# Minibinder design against a MoaD/ThiS family protein

The target was a MoaD/ThiS family protein from the TACK group, possibly a single domain of it.

Target sequence: MKEIKVRIYPDLKNVMVIEVNTLSVKEVLETLKDVLKLQGQYVIVKNGKILGDEEYISNHDEITLVPVIEGG

Starting minibinder: MSELEEFRKKAEEAAENKEELIVFIIVFMQMLLAKRIEKYTLRDLDKLYEALTPRERKGVFDFIDKYAENPKDSKEIYKEIKKKADELVQ

Predicted complex (target, then binder):
Amino acid sequence: MKEIKVRIYPDLKNVMVIEVNTLSVKEVLETLKDVLKLQGQYVIVKNGKILGDEEYISNHDEITLVPVIEGG
Amino acid sequence: MSELEEFRKKAEEAAENKEELIVFIIVFMQMLLAKRIEKYTLRDLDKLYEALTPRERKGVFDFIDKYAENPKDSKEIYKEIKKKADELVQ
Repeated sequence: MKEIKVRIYPDLKNVMVIEVNTLSVKEVLETLKDVLKLQGQYVIVKNGKILGDEEYISNHDEITLVPVIEGG
Repeated sequence: MSELEEFRKKAEEAAENKEELIVFIIVFMQMLLAKRIEKYTLRDLDKLYEALTPRERKGVFDFIDKYAENPKDSKEIYKEIKKKADELVQ
């Protein structure tokens, strides 16, 4: 089992430790939406970059969830 | 140096010094775009920046310069980007 550190905009000082089965961005996002009961769409930001679904993070990485703001 | 390259350089510096600042830059650009564009793709910073108007881009540069040298806590930054986004769209 792998662990990651997660922050959720706008509460960037509250770091959560969450267990995940895989480190692919797509599956991590699916897990986090379920565990944290998130509404809407999110992206992962790590080291100043927005990560695509096909990328991977590393065990013990710290990531930030940023909501996708819909226009209109 | 092009304006996009300058933005990219400033964003990289923000990420190296205070990763929280880069998150607020991303959110600030989204707030600006969401007020006038129904759908945009959040793929990378360059795409967000390129979708901004010149006035909005100046607003983003001013925000980066202000908070790169004078870090504040996340609560103050959130209130300021929301206020700035409302002002720039009007």

All structures were modelled, and computation, not experiment, decided whether an edit strengthened binding, weakened it or left it alone.

## Trial 1: Q30M

Binder Q30, in helix 2, hydrogen-bonded to the backbone of target P67 and I69 and lay against I69. Replacing it with methionine was predicted to be strongly deleterious. The variant could not be placed reliably on the target, probably because methionine lacks the amide that made those bonds.

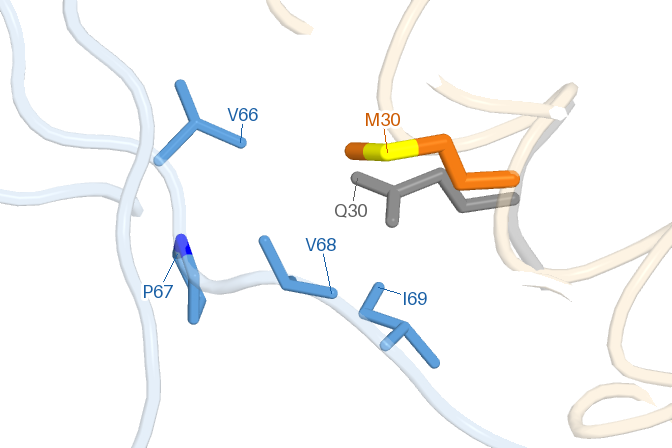
Q30M beside target V66, P67, V68 and I69, with the old side chain in gray, the new one in orange and target residues in blue. These views use one predicted model apiece and draw its polar contacts as dashes; only those that persist from model to model count as bonds in the text.

## Trial 2: E19M, E38V, L42M

All three edits fell in binder loops. E19 grazed target R7 and N47, E38 grazed G71 and G72, and L42 nestled against V43, I50 and V68. The modelled interface deteriorated sharply, leaving no dependable binding mode. A flexible methionine may fit the hydrophobic patch less well than leucine, but the edits could not be separated.

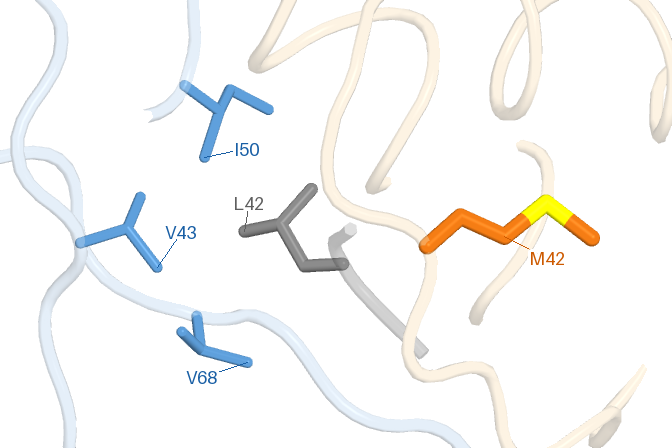
L42M with target V43, I50 and V68.

## Trial 3: R43W

Binder R43, a loop residue, only brushed target I50. Tryptophan came out behind in the prediction, and its binding geometry was uncertain. So faint a contact did not explain the result, though the lost charge or the bulky ring may have mattered.

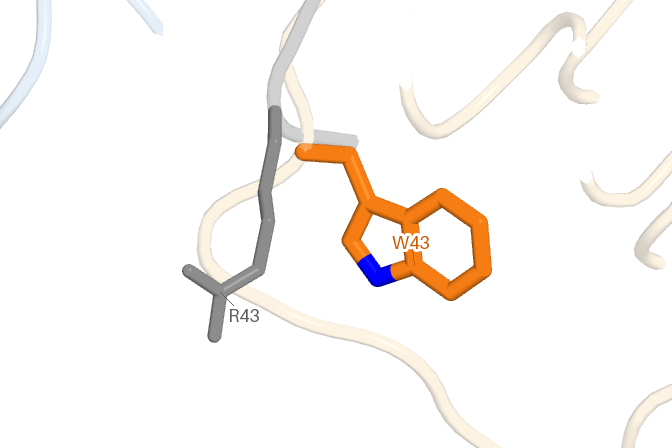
R43W, with no target residue close enough to draw.

## Trial 4: Q30G

This edit removed the binder side chain that bonded to the backbone of target P67 and I69. It was predicted to destabilize the complex severely, and no trustworthy arrangement emerged. Glycine can loosen a helix, but the similar result with methionine pointed to the missing amide as the shared cause.

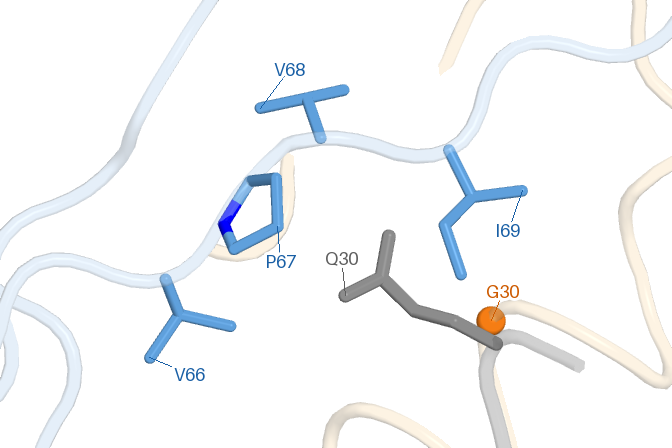
Q30G with target V66, P67, V68 and I69.

## Trial 5: I22P

Binder I22, in helix 2, rested on target G48. Proline was predicted to be deleterious. It still reached G48, but neighbouring binder V23 lost contact with target V66. Proline has no backbone NH and restricts the chain, so it may have distorted this part of the helix.

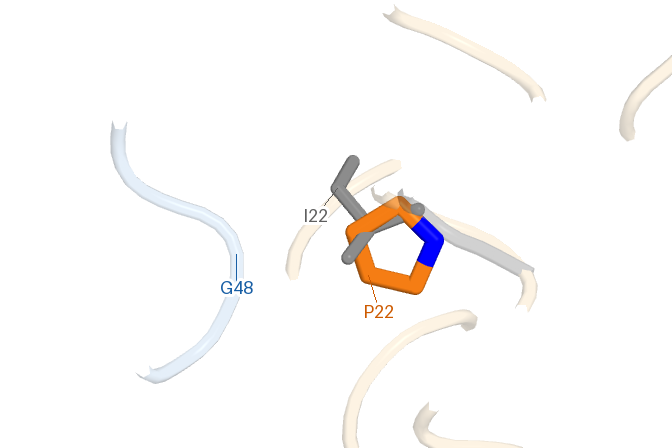
I22P with target G48.

## Trial 6: I26V, V27S, D44E

In binder helix 2, I26 lay against target V45 and I50, and V27 against Y9; loop residue D44 skimmed I50. The variant came out far behind in the prediction, with its placement unresolved. Both helix edits removed hydrophobic surface, a plausible cause, although no single edit could be blamed.

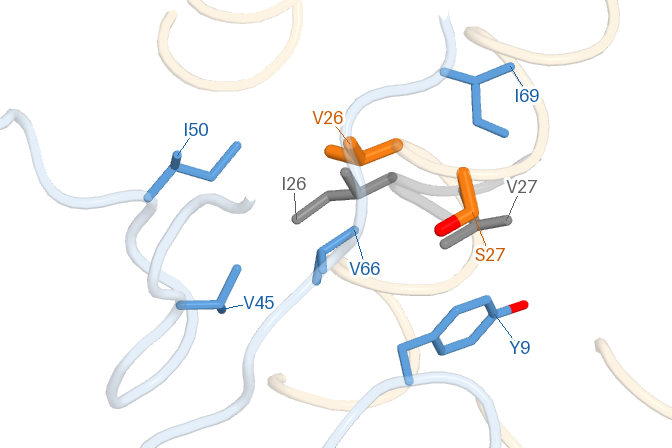
I26V and V27S with target Y9, V45, I50, V66 and I69.

## Trial 7: I26E

Here binder I26, the partner of target V45 and I50, became glutamate. The modelled interface deteriorated greatly, and the binder found no reliable position. Burying a carboxylate among aliphatic side chains costs hydration without supplying a countercharge, which likely accounted for the loss.

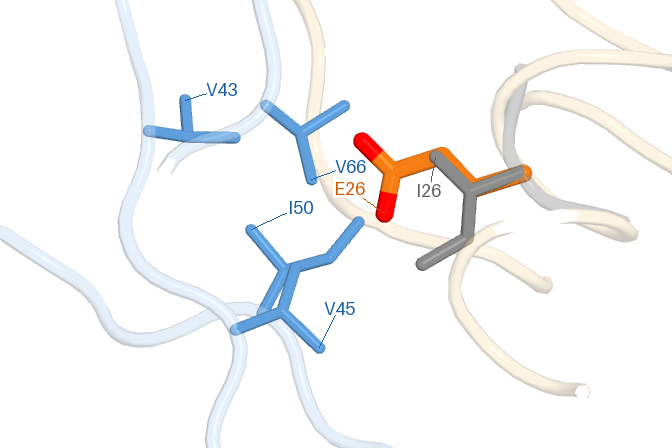
I26E, laid onto the earlier design's pose, with target V43, V45, I50 and V66.

## Trial 8: Y78H

Binder Y78, in helix 5, leaned on target Y9. Histidine was predicted to be strongly beneficial, and the variant became the incumbent. H78 kept that contact, added a hydrogen bond to Y9 and reached target P10. Binder S74 also bonded to the P10 backbone, while V23 lost touch with target L12. The smaller ring probably fitted this loop better and put a nitrogen within bonding distance of Y9.

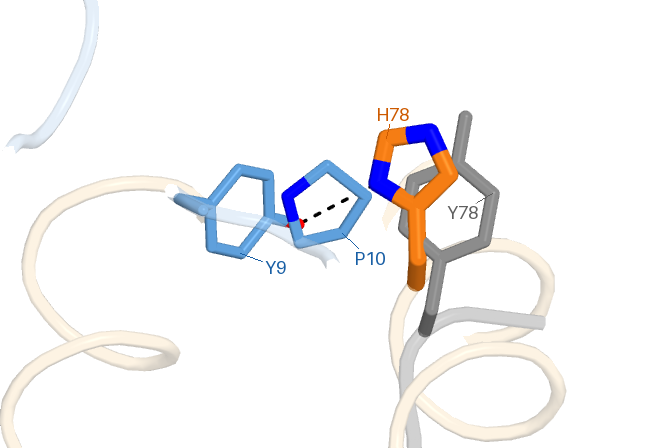
Y78H with target Y9 and P10.

## Trial 9: E19Q, Q30F, H78I

In the incumbent, binder E19 touched target N47 and bonded to the backbone of N47 and G48. Q30 bonded to the backbone of target P67 and I69, and H78 engaged Y9 and P10. Together the edits were predicted to be highly deleterious, and the complex could not be modelled with confidence. Neither phenylalanine nor isoleucine can make side-chain hydrogen bonds, and the earlier Q30 edits suggested that this position alone might have sufficed.

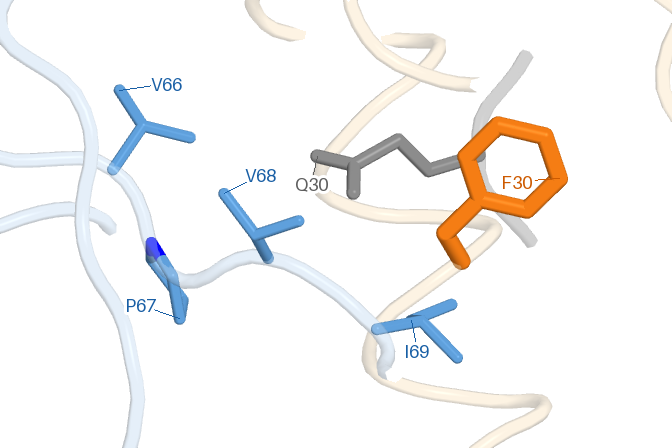
Q30F with target V66, P67, V68 and I69.

## Trial 10: A34Q, Y40F, L42V

Binder A34, in helix 2, shared a backbone hydrogen bond with target G72. In the following loop, Y40 bonded to the backbone of target I69, and L42 sat against V43 and I50. The set was predicted to destabilize the complex greatly.

The binder shifted: Q34 met target I69 instead of G72, and F40 and V42 made no lasting contact. Binder V23 also left target T64, and I26 left V45. The missing tyrosine hydroxyl and the shorter reach of valine could both have contributed.

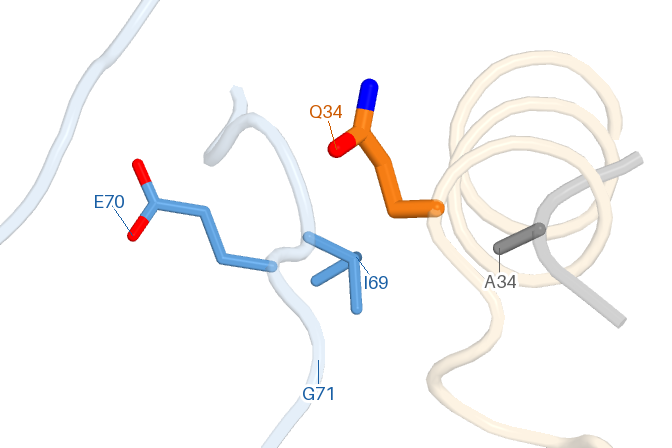
A34Q with target I69, E70 and G71.

## Trial 11: I22V, F24H, I81A

In binder helix 2, I22 touched target G48, and F24 touched Y9 and L12; I81, in helix 5, just reached Y9. This combination came out ahead in the prediction and was carried forward.

V22 retained G48, H24 retained only Y9, and A81 had no persistent contact. Binder D73 gained a salt bridge with target K13 and K75 met P10, while the V23 contact with V66 and the S74 bond to P10 disappeared. Smaller side chains may have eased crowding around Y9, but this trial could not apportion credit.

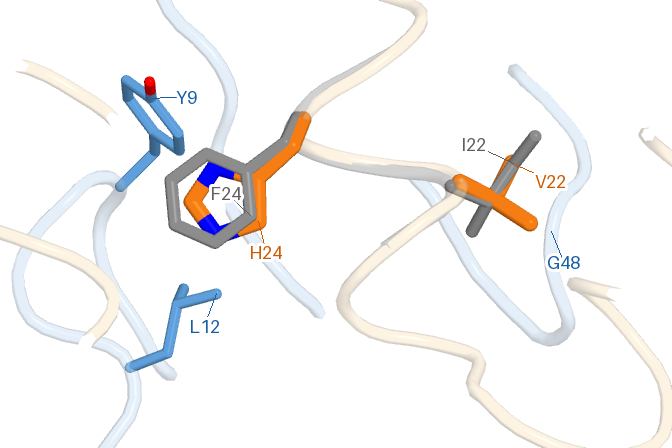
F24H and I22V with target Y9, L12 and G48.

## Trial 12: V23I, E38K, K75A

Binder V23 contacted target Y9 and T64, E38 made a backbone hydrogen bond with G71, and K75, in helix 5, lay along P10 and D11. The edits were predicted to be neutral overall, so the incumbent stayed.

I23 kept the same partners, K38 kept the backbone bond, and A75 only grazed P10. Binder E19 gained a salt bridge with target R7 and a bond to the G48 backbone, and H24 bonded to Y9. Gains and losses may have cancelled.

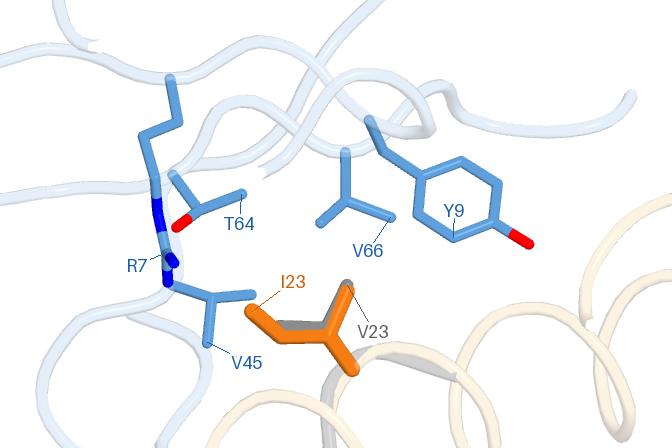
V23I with target R7, Y9, V45, T64 and V66.

## Trial 13: R43K

Binder R43 still made only glancing contact with target I50. Lysine left predicted binding essentially unchanged and was not adopted. It brushed I50 in the same way. Set beside the tryptophan result, this suggested that a flexible, positively charged side chain suited the position.

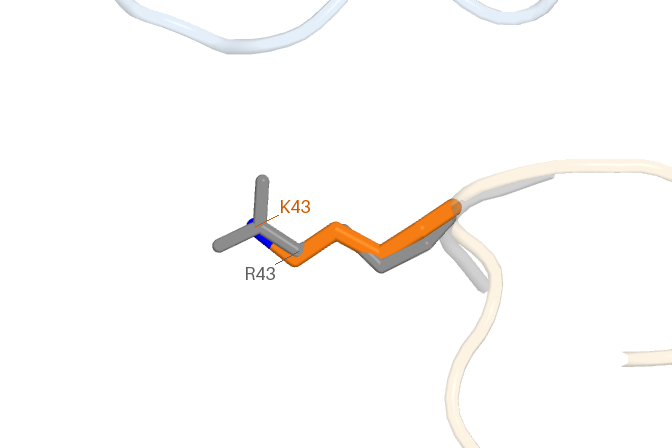
R43K, with no target residue near enough to be shown.

## Trial 14: E19D

Binder E19 was only lightly touching target N47 in the incumbent. With aspartate the modelled interface improved, and this design took over.

D19 settled against N47 and hydrogen-bonded to the backbone of N47 and G48. The backbone of binder K18 bonded to target R7, and V23 regained L12 and V66, although the D73 salt bridge and the K75 contact with P10 were lost. Glutamate had made the same bonds in an earlier model, so the shorter side chain probably held them more steadily.

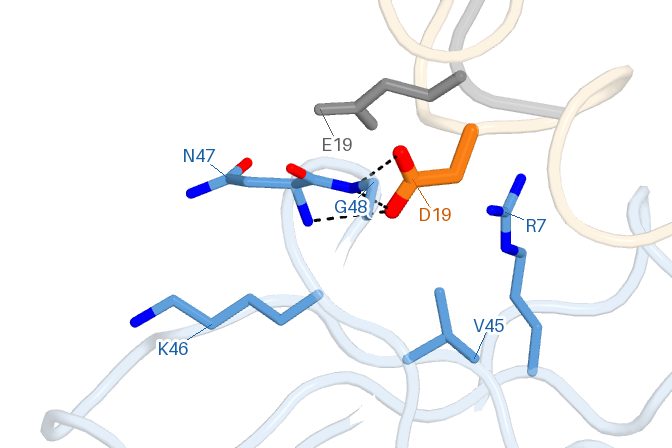
E19D with target R7, V45, K46, N47 and G48.

## Trial 15: V23A

Binder V23 now sat among target Y9, L12, V45, T64 and V66. Alanine was predicted to destabilize the complex. It lost V45 and only skimmed the others, presumably because a methyl group was too small for this largely hydrophobic hollow.

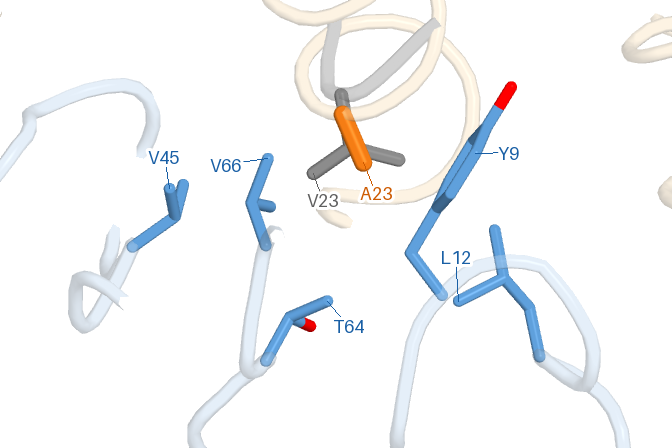
V23A with target Y9, L12, V45, T64 and V66.

## Trial 16: A81I

This edit restored the starting isoleucine where binder A81 had no stable target contact. The variant came out far behind in the prediction.

I81 scarcely reached target Y9. Binder M31 gained target I69 and K75 regained P10, but K18 lost its bond to R7, V23 lost L12, and L45 lost I50. The bulk may have acted indirectly, by altering how the binder's helices sat together. The reversal suggested that I81A had contributed to the gain in trial 11.

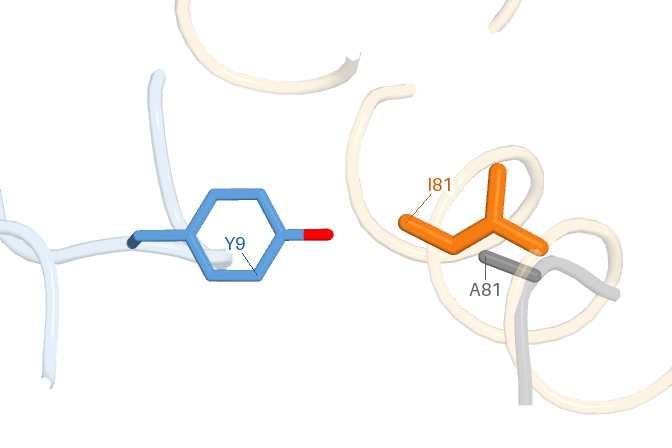
A81I with target Y9.

## Trial 17: E20V

Binder E20, in helix 2, lay against target L12. Valine was predicted to be neutral, and the incumbent was retained. V20 touched the same residue, suggesting that this contact needed only some aliphatic surface, which either side chain could supply.

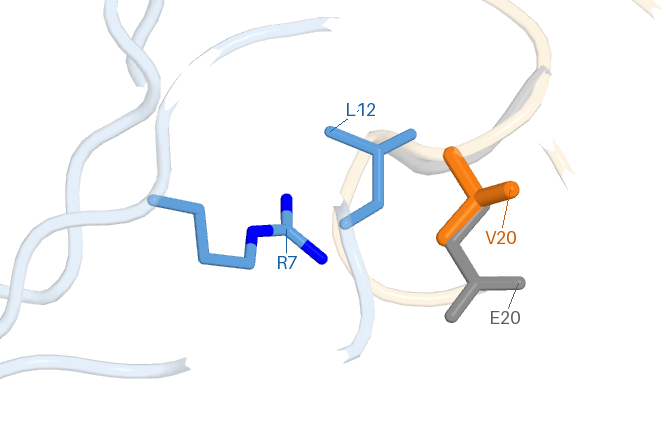
E20V with target R7 and L12.

## The final design

The best design came from trial 14 and carried E19D, I22V, F24H, Y78H and I81A. It came out far ahead of the starting design in the prediction, with a confidently modelled interface.

Final sequence: MSELEEFRKKAEEAAENKDELVVHIIVFMQMLLAKRIEKYTLRDLDKLYEALTPRERKGVFDFIDKYAENPKDSKEIHKEAKKKADELVQ

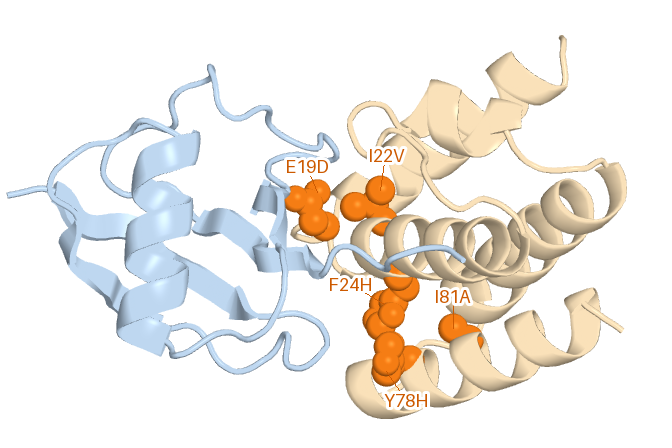
The whole final complex, with the target in pale blue, the binder in pale orange and side chains that differ from the start as orange spheres.

## What the target wants from a binder

The predictions favored an aliphatic centre: valine at binder position 23 against target Y9, L12, V45, T64 and V66, and isoleucine at 26 against V45 and I50. Binder V27 on target Y9 and L42 on V43, I50 and V68 extended this surface, though they were edited only in combinations.

Around it, the predictions favored well-placed polar groups: glutamine at 30 for the backbone of target P67 and I69, aspartate at 19 for the backbone of N47 and G48, and histidine at 78 for Y9 and P10. Binder H24, Y40 and A34 also bonded to the target in the final model, but were never tested alone. Position 81 did better small, while 20 accepted valine and 43 accepted lysine, with R43 ending in a salt bridge to target E54.

The models argued against losing the amide at 30, and against a carboxylate at 26, alanine at 23, proline at 22, tryptophan at 43 and isoleucine at 81.